Mutating a Minibinder Against a Spirosoma Recombinase Family Protein

The starting design is an 81-residue minibinder that lays its first two helices against a largely helical surface of its target, a recombinase family protein from Spirosoma. The structures and changes in binding described here are predictions, not measurements.

Target sequence: MIPVALFVRVSTKEQAYSRQVADLTACADKQGYYIAHIIHETGSATKHSNVDRPELDKLLNLCRTKAIKKVLVTEFSRLGRRRSETPALMEVITEAGVSIYAHNLGLETLLANGKRNPVAGIVIAVMIEIDAMETERLSERIMSGLAEAQRRGKQLGRP

Starting design: SNDERIAFVIALLQELIEIGREAKSRKDRRQILRILRVVVRKFVDFLGKNNPNRKDDIESLANRVLRKFEREFEESEDDDQ

This is the structural model for those sequences.
């Protein structure tokens, strides 16, 4: 039997946690996977530090030690607290030889022969490009706001 | 630039569509459709944010494109009989 981990991340709602676990458990049972771990991360979508993710660290250790062969998530985005985190985390897990299955897509990152799935590669590339465009737009708005504040300070009587 | 990134995303979506067209079974075509729906939605949401005056037009175009490929992929015969 293939050992897998379910990785579930929710902000606050117990019902969302229960739904994700139920969906992923049904998926694992249908495929005949052995659910070795259910890893639950309760993270606020707000301004908490990016540094302290002990449940993600547990998942990454399972991947590094080869204790599991697959990680099941409802969506790839559940891995990162921010969209920009998700591709890097996926790469770390996939480079460890562990496949990531996203239930909403019915898609996993490694083929049965252990090689990378090209369809997943395309999806990840799209995610990276969209995130890069969103990040650039936000940076431009921040820089524009700072420039406007400087002009207002200059007009208000700076020599 | 964002224009170059948008063109690249469109090229990647076209690759997904071609994979669906070359698929030999309805199951594989439905899989590609499932992926396309999710990925196109994310892209349309981004485009709408950056072009608020065109948001409804962008949404309408994306829906027409998705319905076209839904019909094409669901009506195609299995090649492997």
């Amino acid at each position: 039997m293939i050992p897998v981990a379910l990785f579930v991340r929710v902000s606050t709602k117990e019902q969302a946690y229960s739904r994700q676990v139920a969906d992923l458990t049904a998926c694992a049972d249908k495929q005949g996977y052995y659910i070795a771990h259910i890893i639950h991360e309760t993270g606020s979508a707000t301004k908490h530090s990016n540094v302290d993710r002990p449940e993600l660290d547990k998942l990454l250790n399972l991947c590094r030690t080869k204790a599991i062969k697959k990680v099941l998530v409802t969506e790839f985005s559940r891995l990162g607290r921010r969209r920009s985190e998700t591709p890097a985390l996926m790469e770390v897990i996939t480079e460890a030889g562990v496949s990531i299955y996203a239930h909403n897509l019915g898609l996993e990152t490694l083929l049965a022969n252990g090689k990378r799935n090209p369809v997943a590669g395309i999806v990840i590339a799209v995610m990276i490009e969209i995130d890069a465009m969103e990040t650039e737009r936000l940076s431009e708005r921040i820089m524009s706001g700072l420039a406007e504040a400087q002009r207002r300070g200059k007009q208000l009587g700076r020599p | 630039s964002n224009d170059e990134r948008i063109a690249f995303v469109i090229a990647l979506l076209q690759e997904l569509i071609e994979i669906g067209r070359e698929a030999k079974s309805r199951k594989d075509r439905r899989q590609i459709l499932r992926i396309l729906r999710v990925v196109v939605r994310k892209f349309v949401d981004f485009l709408g944010k950056n072009n608020p005056n065109r948001k409804d037009d962008i949404e309408s175009l994306a829906n027409r494109v998705l319905r076209k490929f839904e019909r094409e992929f669901e009506e195609s015969e299995d090649d492997d009989q």

The binder's first helix follows the target from Val119 to Met133. Its second runs from the target's Leu105 and Leu107, past Val123, Val126 and Ile130, to Arg137. Every residue named here with a number of 75 or above is the target's, and the rest are the binder's. Each round mutates the current lead, initially the starting design.

Round 1. Leu16Asn + Ile19Phe + Gln31Leu + Phe46Leu alters both helices. Leu16 rests on the target's Ile122, Ile19 on Val119, and Phe46 on Ile130, Met133 and Glu134, while Gln31 hydrogen-bonds to the backbone of Leu105 and Gly106. The variant's predicted grip loosens greatly, and it is discarded. No reliable bound structure emerges. Leucine cannot make Gln31's side-chain hydrogen bonds, and asparagine suits a nonpolar patch poorly, so either may contribute.

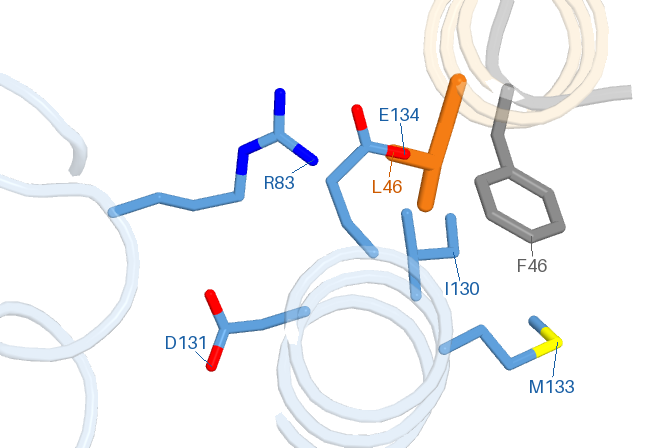
Phe46Leu, overlaid on the earlier pose near target Ile130, Met133 and Glu134, with the old side chain gray, the new one orange and target residues blue. Dashes in these pictures mark polar contacts in a single prediction; the text goes by what most predictions agree on, which may be fewer bonds.

Round 2. Asn2Met + Ala23Lys + Arg34Phe + Asn50Phe changes a loop residue with no lasting target contact, Ala23, and three polar interface residues. Asn2 touches the target's Met133, Arg34 hydrogen-bonds to the backbone of His103 and Asn104, and Asn50 to Arg137. In predicted binding, the variant is superior and becomes the current lead. Met2 reaches Met133 and Glu136, Phe34 lies against Leu105, and Phe50 against Arg137, while Lys23 stays clear. Added nonpolar contact may outweigh the lost hydrogen bonds, though no single mutation can be credited.

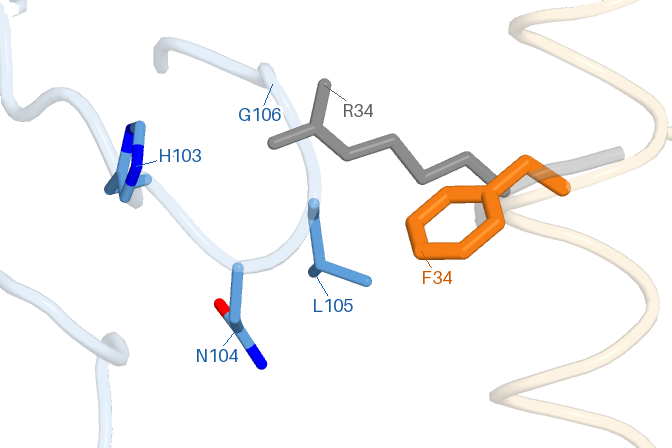
Arg34Phe beside target His103, Asn104, Leu105 and Gly106.

Round 3. In Leu12Phe + Phe34Tyr + Lys42Arg + Lys49Met, the outgoing Leu12 meets the target's Ala125 and Val126, Phe34 meets Leu105, Lys42 grazes Ile130, and Lys49 has a backbone hydrogen bond with Arg137. Predicted binding is sharply reduced, so the lead stands. Phe12 adds Ile122, Tyr34 bonds to Asn104's backbone, and Arg42 forms salt bridges with Asp131 and Glu134. However, Arg42 also approaches the positive Arg83, and Met49 loses the Arg137 bond. These costs may outweigh the gains.

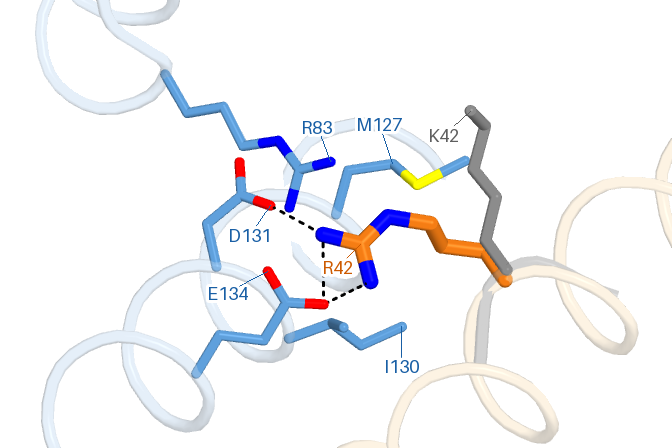
Lys42Arg near target Arg83, Asp131 and Glu134, with the old binder overlaid on the new pose.

Round 4. Arg5His + Phe8Arg acts on the first helix, where Arg5 forms salt bridges with the target's Glu129 and Glu136, and Phe8 leans on Glu129. Computationally, the variant binds more favorably and becomes the current lead. His5 hydrogen-bonds to both glutamates while still touching Ala132 and Met133, and Arg8 takes up a salt bridge with Glu129. Elsewhere, Lys42 pairs with Glu75. Two polar partners plausibly suit this acidic patch better than one partner and a nonpolar ring.

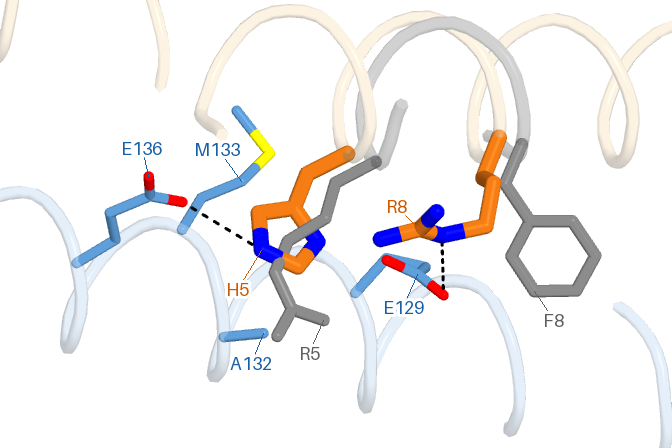
Arg5His + Phe8Arg facing target Glu129, Ala132, Met133 and Glu136.

Round 5. Arg8Tyr + Leu12Pro replaces the arginine paired with the target's Glu129 and the leucine covering Ile122, Ala125 and Val126. The computed verdict is strongly unfavorable, and the lead is kept. Tyr8 touches Glu129 without a salt bridge, and Pro12 reaches only Val126. Proline also lacks the backbone hydrogen a helix needs, so it probably distorts the first helix.

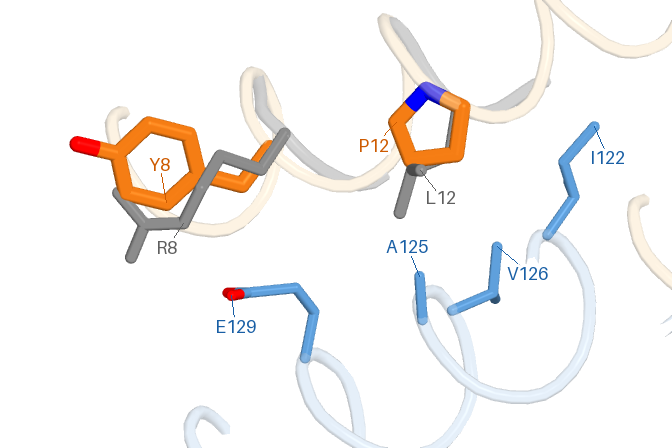
Leu12Pro + Arg8Tyr against target Ile122, Ala125, Val126 and Glu129.

Round 6. Arg8His + Phe46Ser again replaces Glu129's salt-bridge partner, along with the ring over the target's Ile130, Met133 and Glu134. The modelled grip neither tightens nor loosens appreciably, so the lead stays. His8 hydrogen-bonds to Glu129, Ser46 to Glu134, and the binder's Leu47 now contacts Met133. These new contacts may make up for those lost.

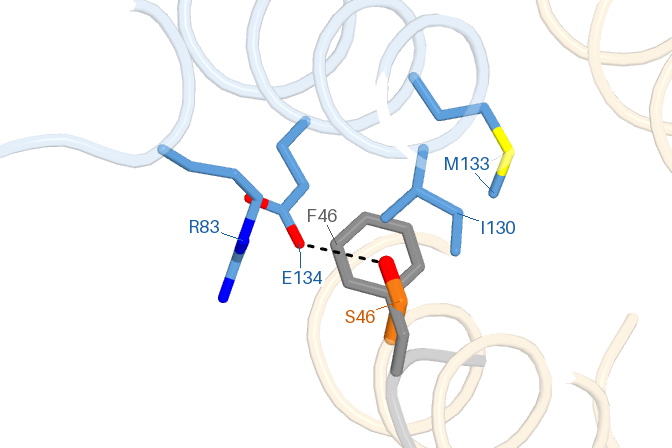
Phe46Ser near target Ile130, Met133 and Glu134.

Round 7. Gln31Tyr + Phe46Glu + Leu47Trp + Phe50Asp reworks the second helix. Gln31 bonds to the target's backbone at Leu105 and Gly106, Phe46 and Leu47 border Met133, and Phe50 rests on Arg137. The variant is predicted to be on par with the lead and is not adopted. Tyr31 preserves the backbone bonds, and Trp47 only brushes Met133. Glu46 gains a salt bridge with Arg137, perhaps offset by Asp50 lying near the negative Glu140.

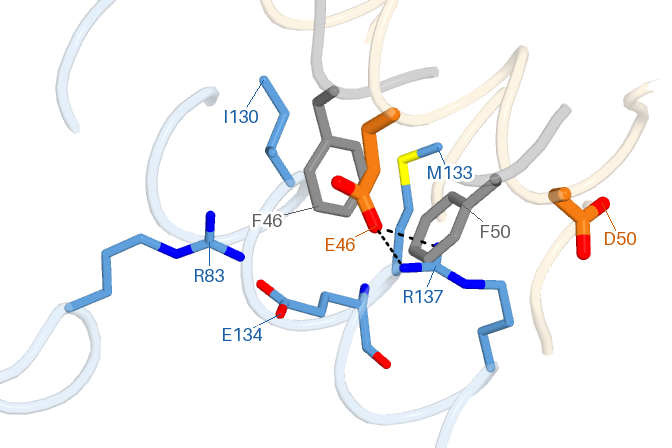
Phe46Glu + Phe50Asp near target Met133, Glu134 and Arg137.

Round 8. Arg8Lys + Glu15Asp + Leu16Phe + Phe50His changes the partners of the target's Glu129 (Arg8), Ile122 (Leu16 and, faintly, Glu15) and Arg137 (Phe50). Predicted binding is reduced, and the lead remains. Phe16 adds Val119, while Asp15 and His50 keep their predecessors' contacts. Lys8, although positive, makes no salt bridge with Glu129, which may account for part of the decline.

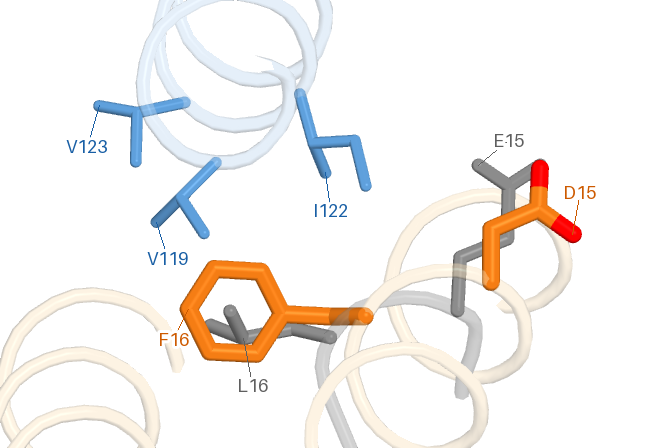
Leu16Phe + Glu15Asp beside target Val119, Ile122 and Val123.

Round 9. Leu12Ile + Phe50Tyr makes conservative changes over the target's Ile122, Ala125 and Val126, and at Arg137. Computationally, the variant binds less favorably and is dropped. Both new residues keep the old contacts, which therefore explain little, although Gln31 loses its bond to Leu105. Isoleucine branches close to the backbone and may fit this helical position less well.

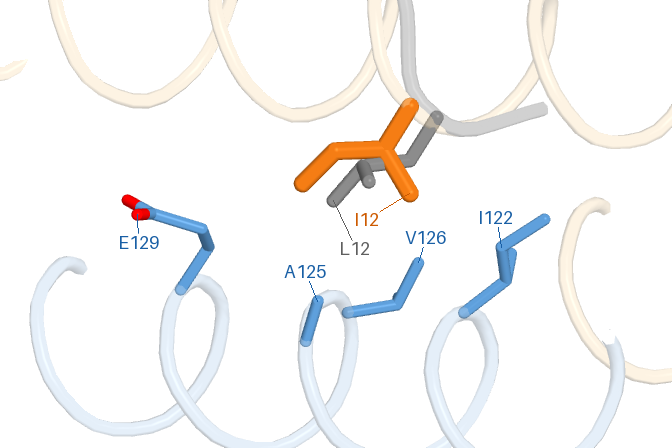
Leu12Ile against target Ile122, Ala125, Val126 and Glu129.

Round 10. Leu12Trp + Glu15Phe replaces the same leucine and a glutamate that skims the target's Ile122. The predicted effect is neutral, leaving the lead in place. Trp12 covers Ile122, Ala125 and Val126, and Phe15 settles against Ile122. There is apparently room for large rings here, so bulk at position 12 is an unlikely explanation for round 3.

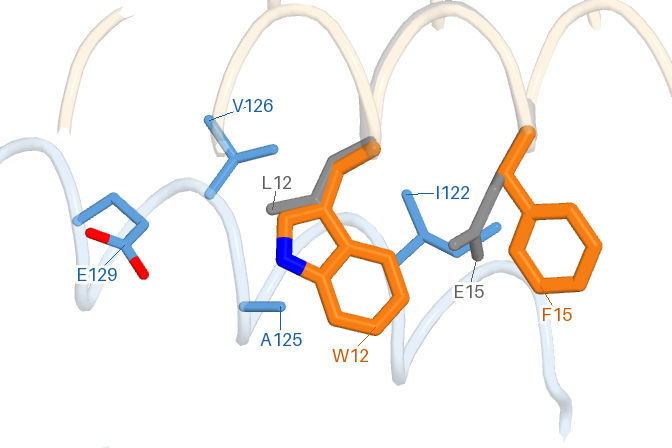
Leu12Trp + Glu15Phe beside target Ile122, Ala125 and Val126.

Round 11. Arg8Leu + Leu12Ile exchanges the salt-bridge partner of the target's Glu129 and the leucine over Ile122, Ala125 and Val126. The computed grip loosens greatly, and the lead holds. Ile12 keeps its contacts, but Leu8 offers Glu129 no polar partner, and Met2 loses a backbone bond with Glu136. The drop exceeds that of round 9, which also carries Ile12, suggesting that the bond to Glu129 matters.

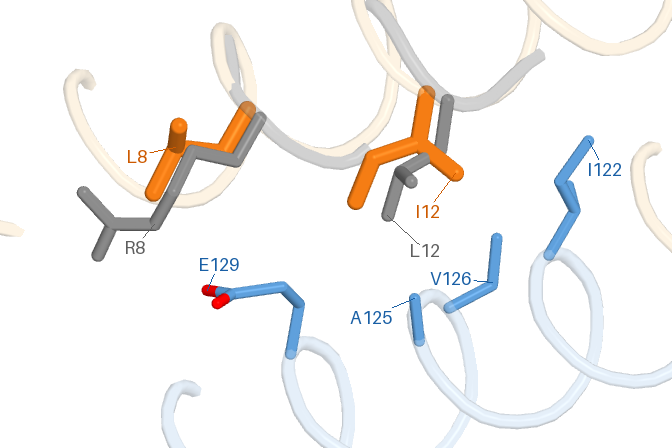
Leu12Ile + Arg8Leu near target Ile122, Ala125, Val126 and Glu129.

Round 12. Met2Leu + Phe34Arg + Phe46Ala + Phe50Tyr removes Met2 from the target's Met133, Glu136 and Arg137, Phe34 from Asn104 and Leu105, Phe46 from the Ile130 patch, and Phe50 from Arg137. Predicted binding is on par with the lead, which is retained. Leu2 keeps only Met133, and Ala46 makes scant contact. Arg34 restores its original backbone bonds, while Tyr50 and Leu47 reach Met133, perhaps compensating.

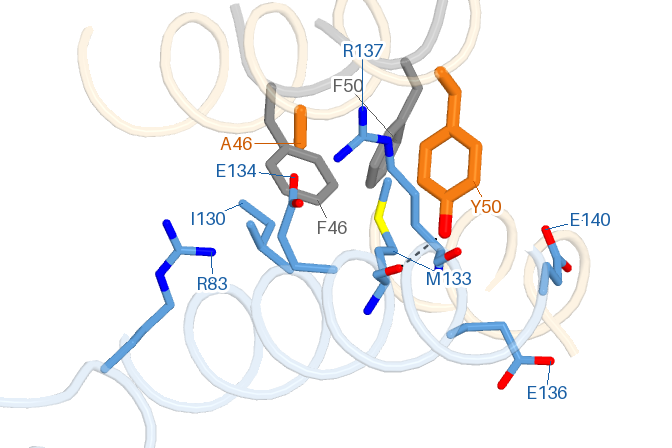
Phe50Tyr + Phe46Ala near target Ile130, Met133, Glu134 and Arg137.

Round 13. Ile35Leu + Phe43Gln alters two nonpolar residues of the second helix. Ile35 sits against the target's Leu107 and Val119, and Phe43 against Ile130 and Met133. Modelled binding is sharply reduced, so the lead stands. Leu35 shifts from Val119 toward Leu105 and Val123, Gln43 keeps only Ile130, and the Lys42 salt bridge disappears. The altered shape, the polar amide in a nonpolar patch, or both could be responsible.

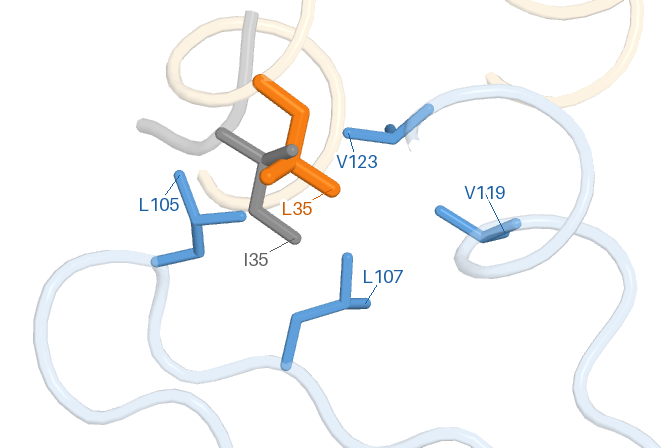
Ile35Leu among target Leu105, Leu107, Val119 and Val123.

Round 14. His5Phe + Arg8Ser + Glu15Pro + Phe34Tyr replaces both residues whose side chains bond to the target's Glu129, a glutamate near Ile122, and the ring on Asn104 and Leu105. Computationally, the variant binds far less favorably and is set aside. It has no dependable bound structure to inspect. Likely causes are the removal of the glutamate's partners and a proline within the first helix.

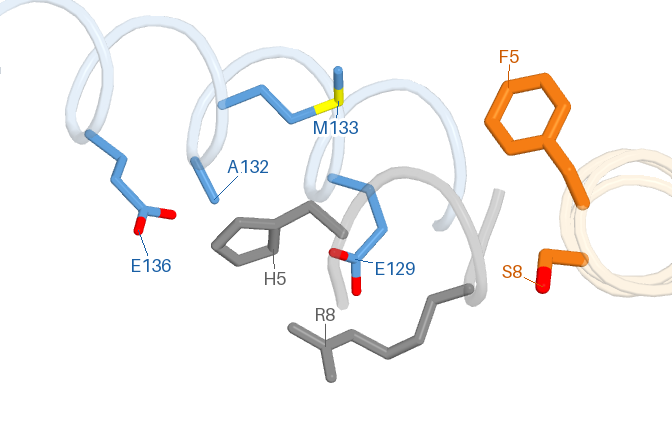
His5Phe + Arg8Ser, overlaid on the earlier pose near target Glu129, Ala132, Met133 and Glu136.

Round 15. Ile19Val + Ser25Thr + Phe46Ala + Glu74Asp trims Ile19, which meets the target's Val119, and Phe46, which meets Ile130, Met133 and Glu134. Ser25 and Glu74 have no lasting target contact. The computed verdict is neutral, and the lead continues. Val19 and Ala46 touch the target only lightly, and Leu47 again contacts Met133. Together with rounds 6, 7 and 12, this suggests that Phe46's ring is dispensable.

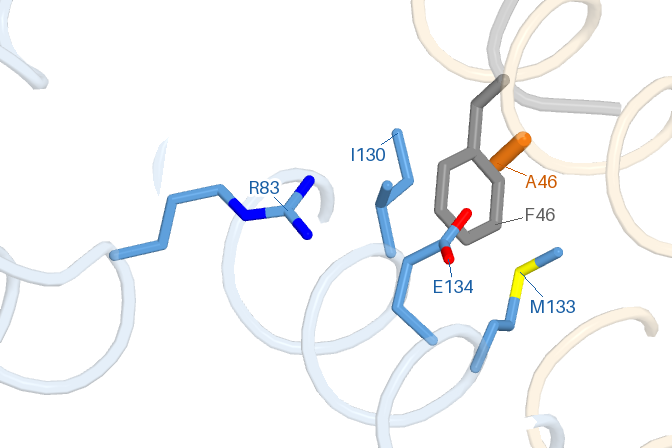
Phe46Ala beside target Ile130, Met133 and Glu134.

Round 16. Ser1Tyr + Phe34Tyr + Ile35Tyr + Phe43Tyr replaces a serine grazing the target's Glu136 and the residues covering Leu105, Leu107, Val119, Ile130 and Met133. The predicted grip loosens greatly, and the variant is discarded. Tyr1 has no steady partner, Tyr34 largely leaves Leu105, and Tyr43 keeps the old contacts. Tyr35 bonds to Gly106's backbone, but Gln31 loses its backbone bonds and Ile32 leaves Val119, which suggests crowding around position 35.

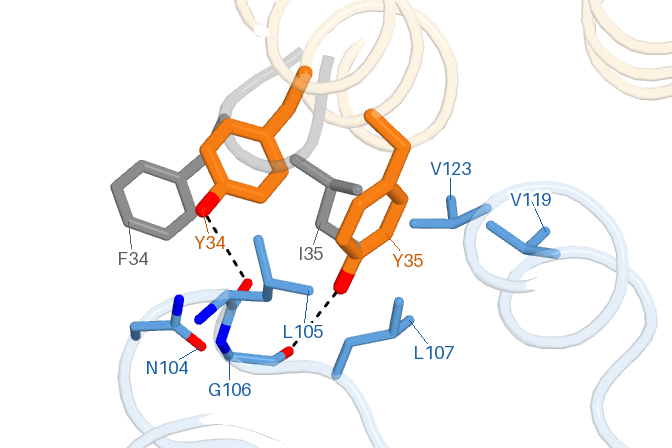
Ile35Tyr + Phe34Tyr near target Leu105, Gly106, Leu107 and Val119.

Round 17. In Ser1Asn + His5Leu + Ile6Phe + Val38Thr, Ser1 brushes the target's Glu136, His5 bonds to Glu129 and Glu136, Ile6 meets Met133, and Val38 meets Leu105. The variant is predicted to be far inferior to the lead, which stays. Asn1, Phe6 and Thr38 keep those contacts, whereas Leu5 touches Ala132 and Met133 but cannot bond to the glutamates. That loss is a plausible cause, though it is not isolated.

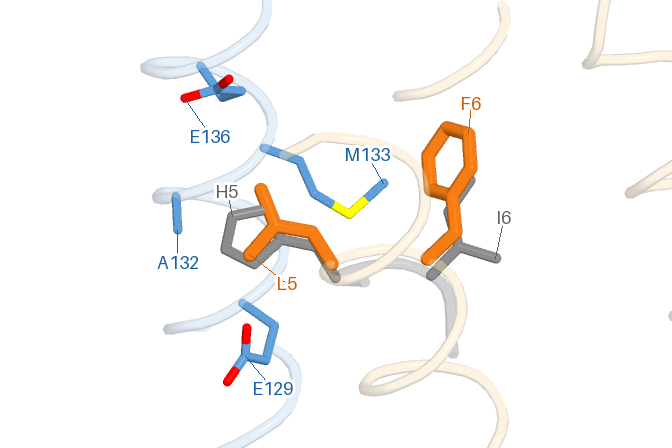
His5Leu + Ile6Phe facing target Glu129, Ala132, Met133 and Glu136.

Round 18. Val38Phe + Lys42Gln changes a valine against the target's Leu105 and a lysine paired with Glu75. Predicted binding is essentially unchanged, and the lead is kept. Phe38 still contacts Leu105, while Gln42 gives up the salt bridge and just reaches Ile130. Either that bridge contributes little or the larger ring compensates.

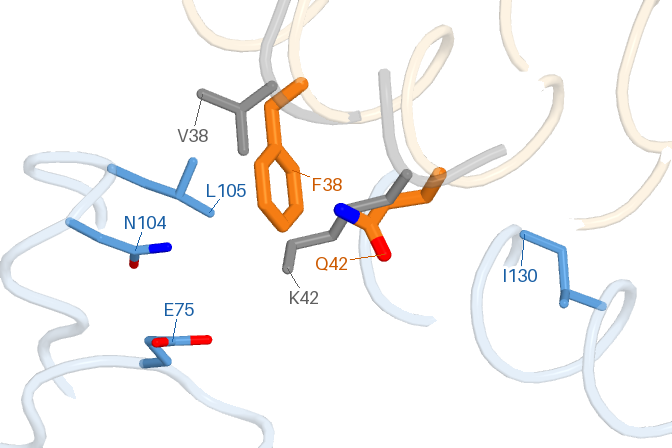
Val38Phe + Lys42Gln near target Glu75, Leu105 and Ile130.

The best design is the lead from round 4, carrying Asn2Met + Arg5His + Phe8Arg + Ala23Lys + Arg34Phe + Asn50Phe. It is predicted to bind far better than the starting design, and its interface is modelled with confidence.

Final design: SMDEHIARVIALLQELIEIGREKKSRKDRRQILFILRVVVRKFVDFLGKFNPNRKDDIESLANRVLRKFEREFEESEDDDQ

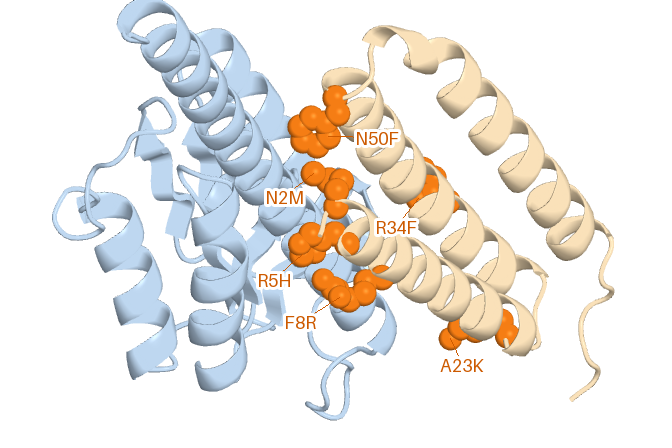
The final complex, with the target pale blue, the binder pale orange and side chains that differ from the start as orange spheres.

Against this target, the predictions favor a nonpolar core flanked by well-placed hydrogen bonds. The binder's Leu12, Leu16, Ile32, Ile35, Val39 and Phe43 cover the target's hydrophobic surface from Leu107 and Val119 to Met133. The acidic Glu129 and Glu136 call for polar partners, supplied by histidine at position 5 and arginine at 8, where histidine also seems acceptable. At the other end, position 31 appears to need a side chain that bonds to the backbone of Leu105 and Gly106, as glutamine and tyrosine do.

The predictions also favor Met2, Phe34 and Phe50 as a group, though each can be replaced in some combinations, and position 46 accepts small or polar residues. They argue against proline in the first helix, nonpolar residues at 5 or 8, isoleucine at 12, and changing Ile35 and Phe43 together. Tyrosine at 34, and arginine at 42 near the target's Arg83, also warrant caution, although these warnings all rest on combined mutations.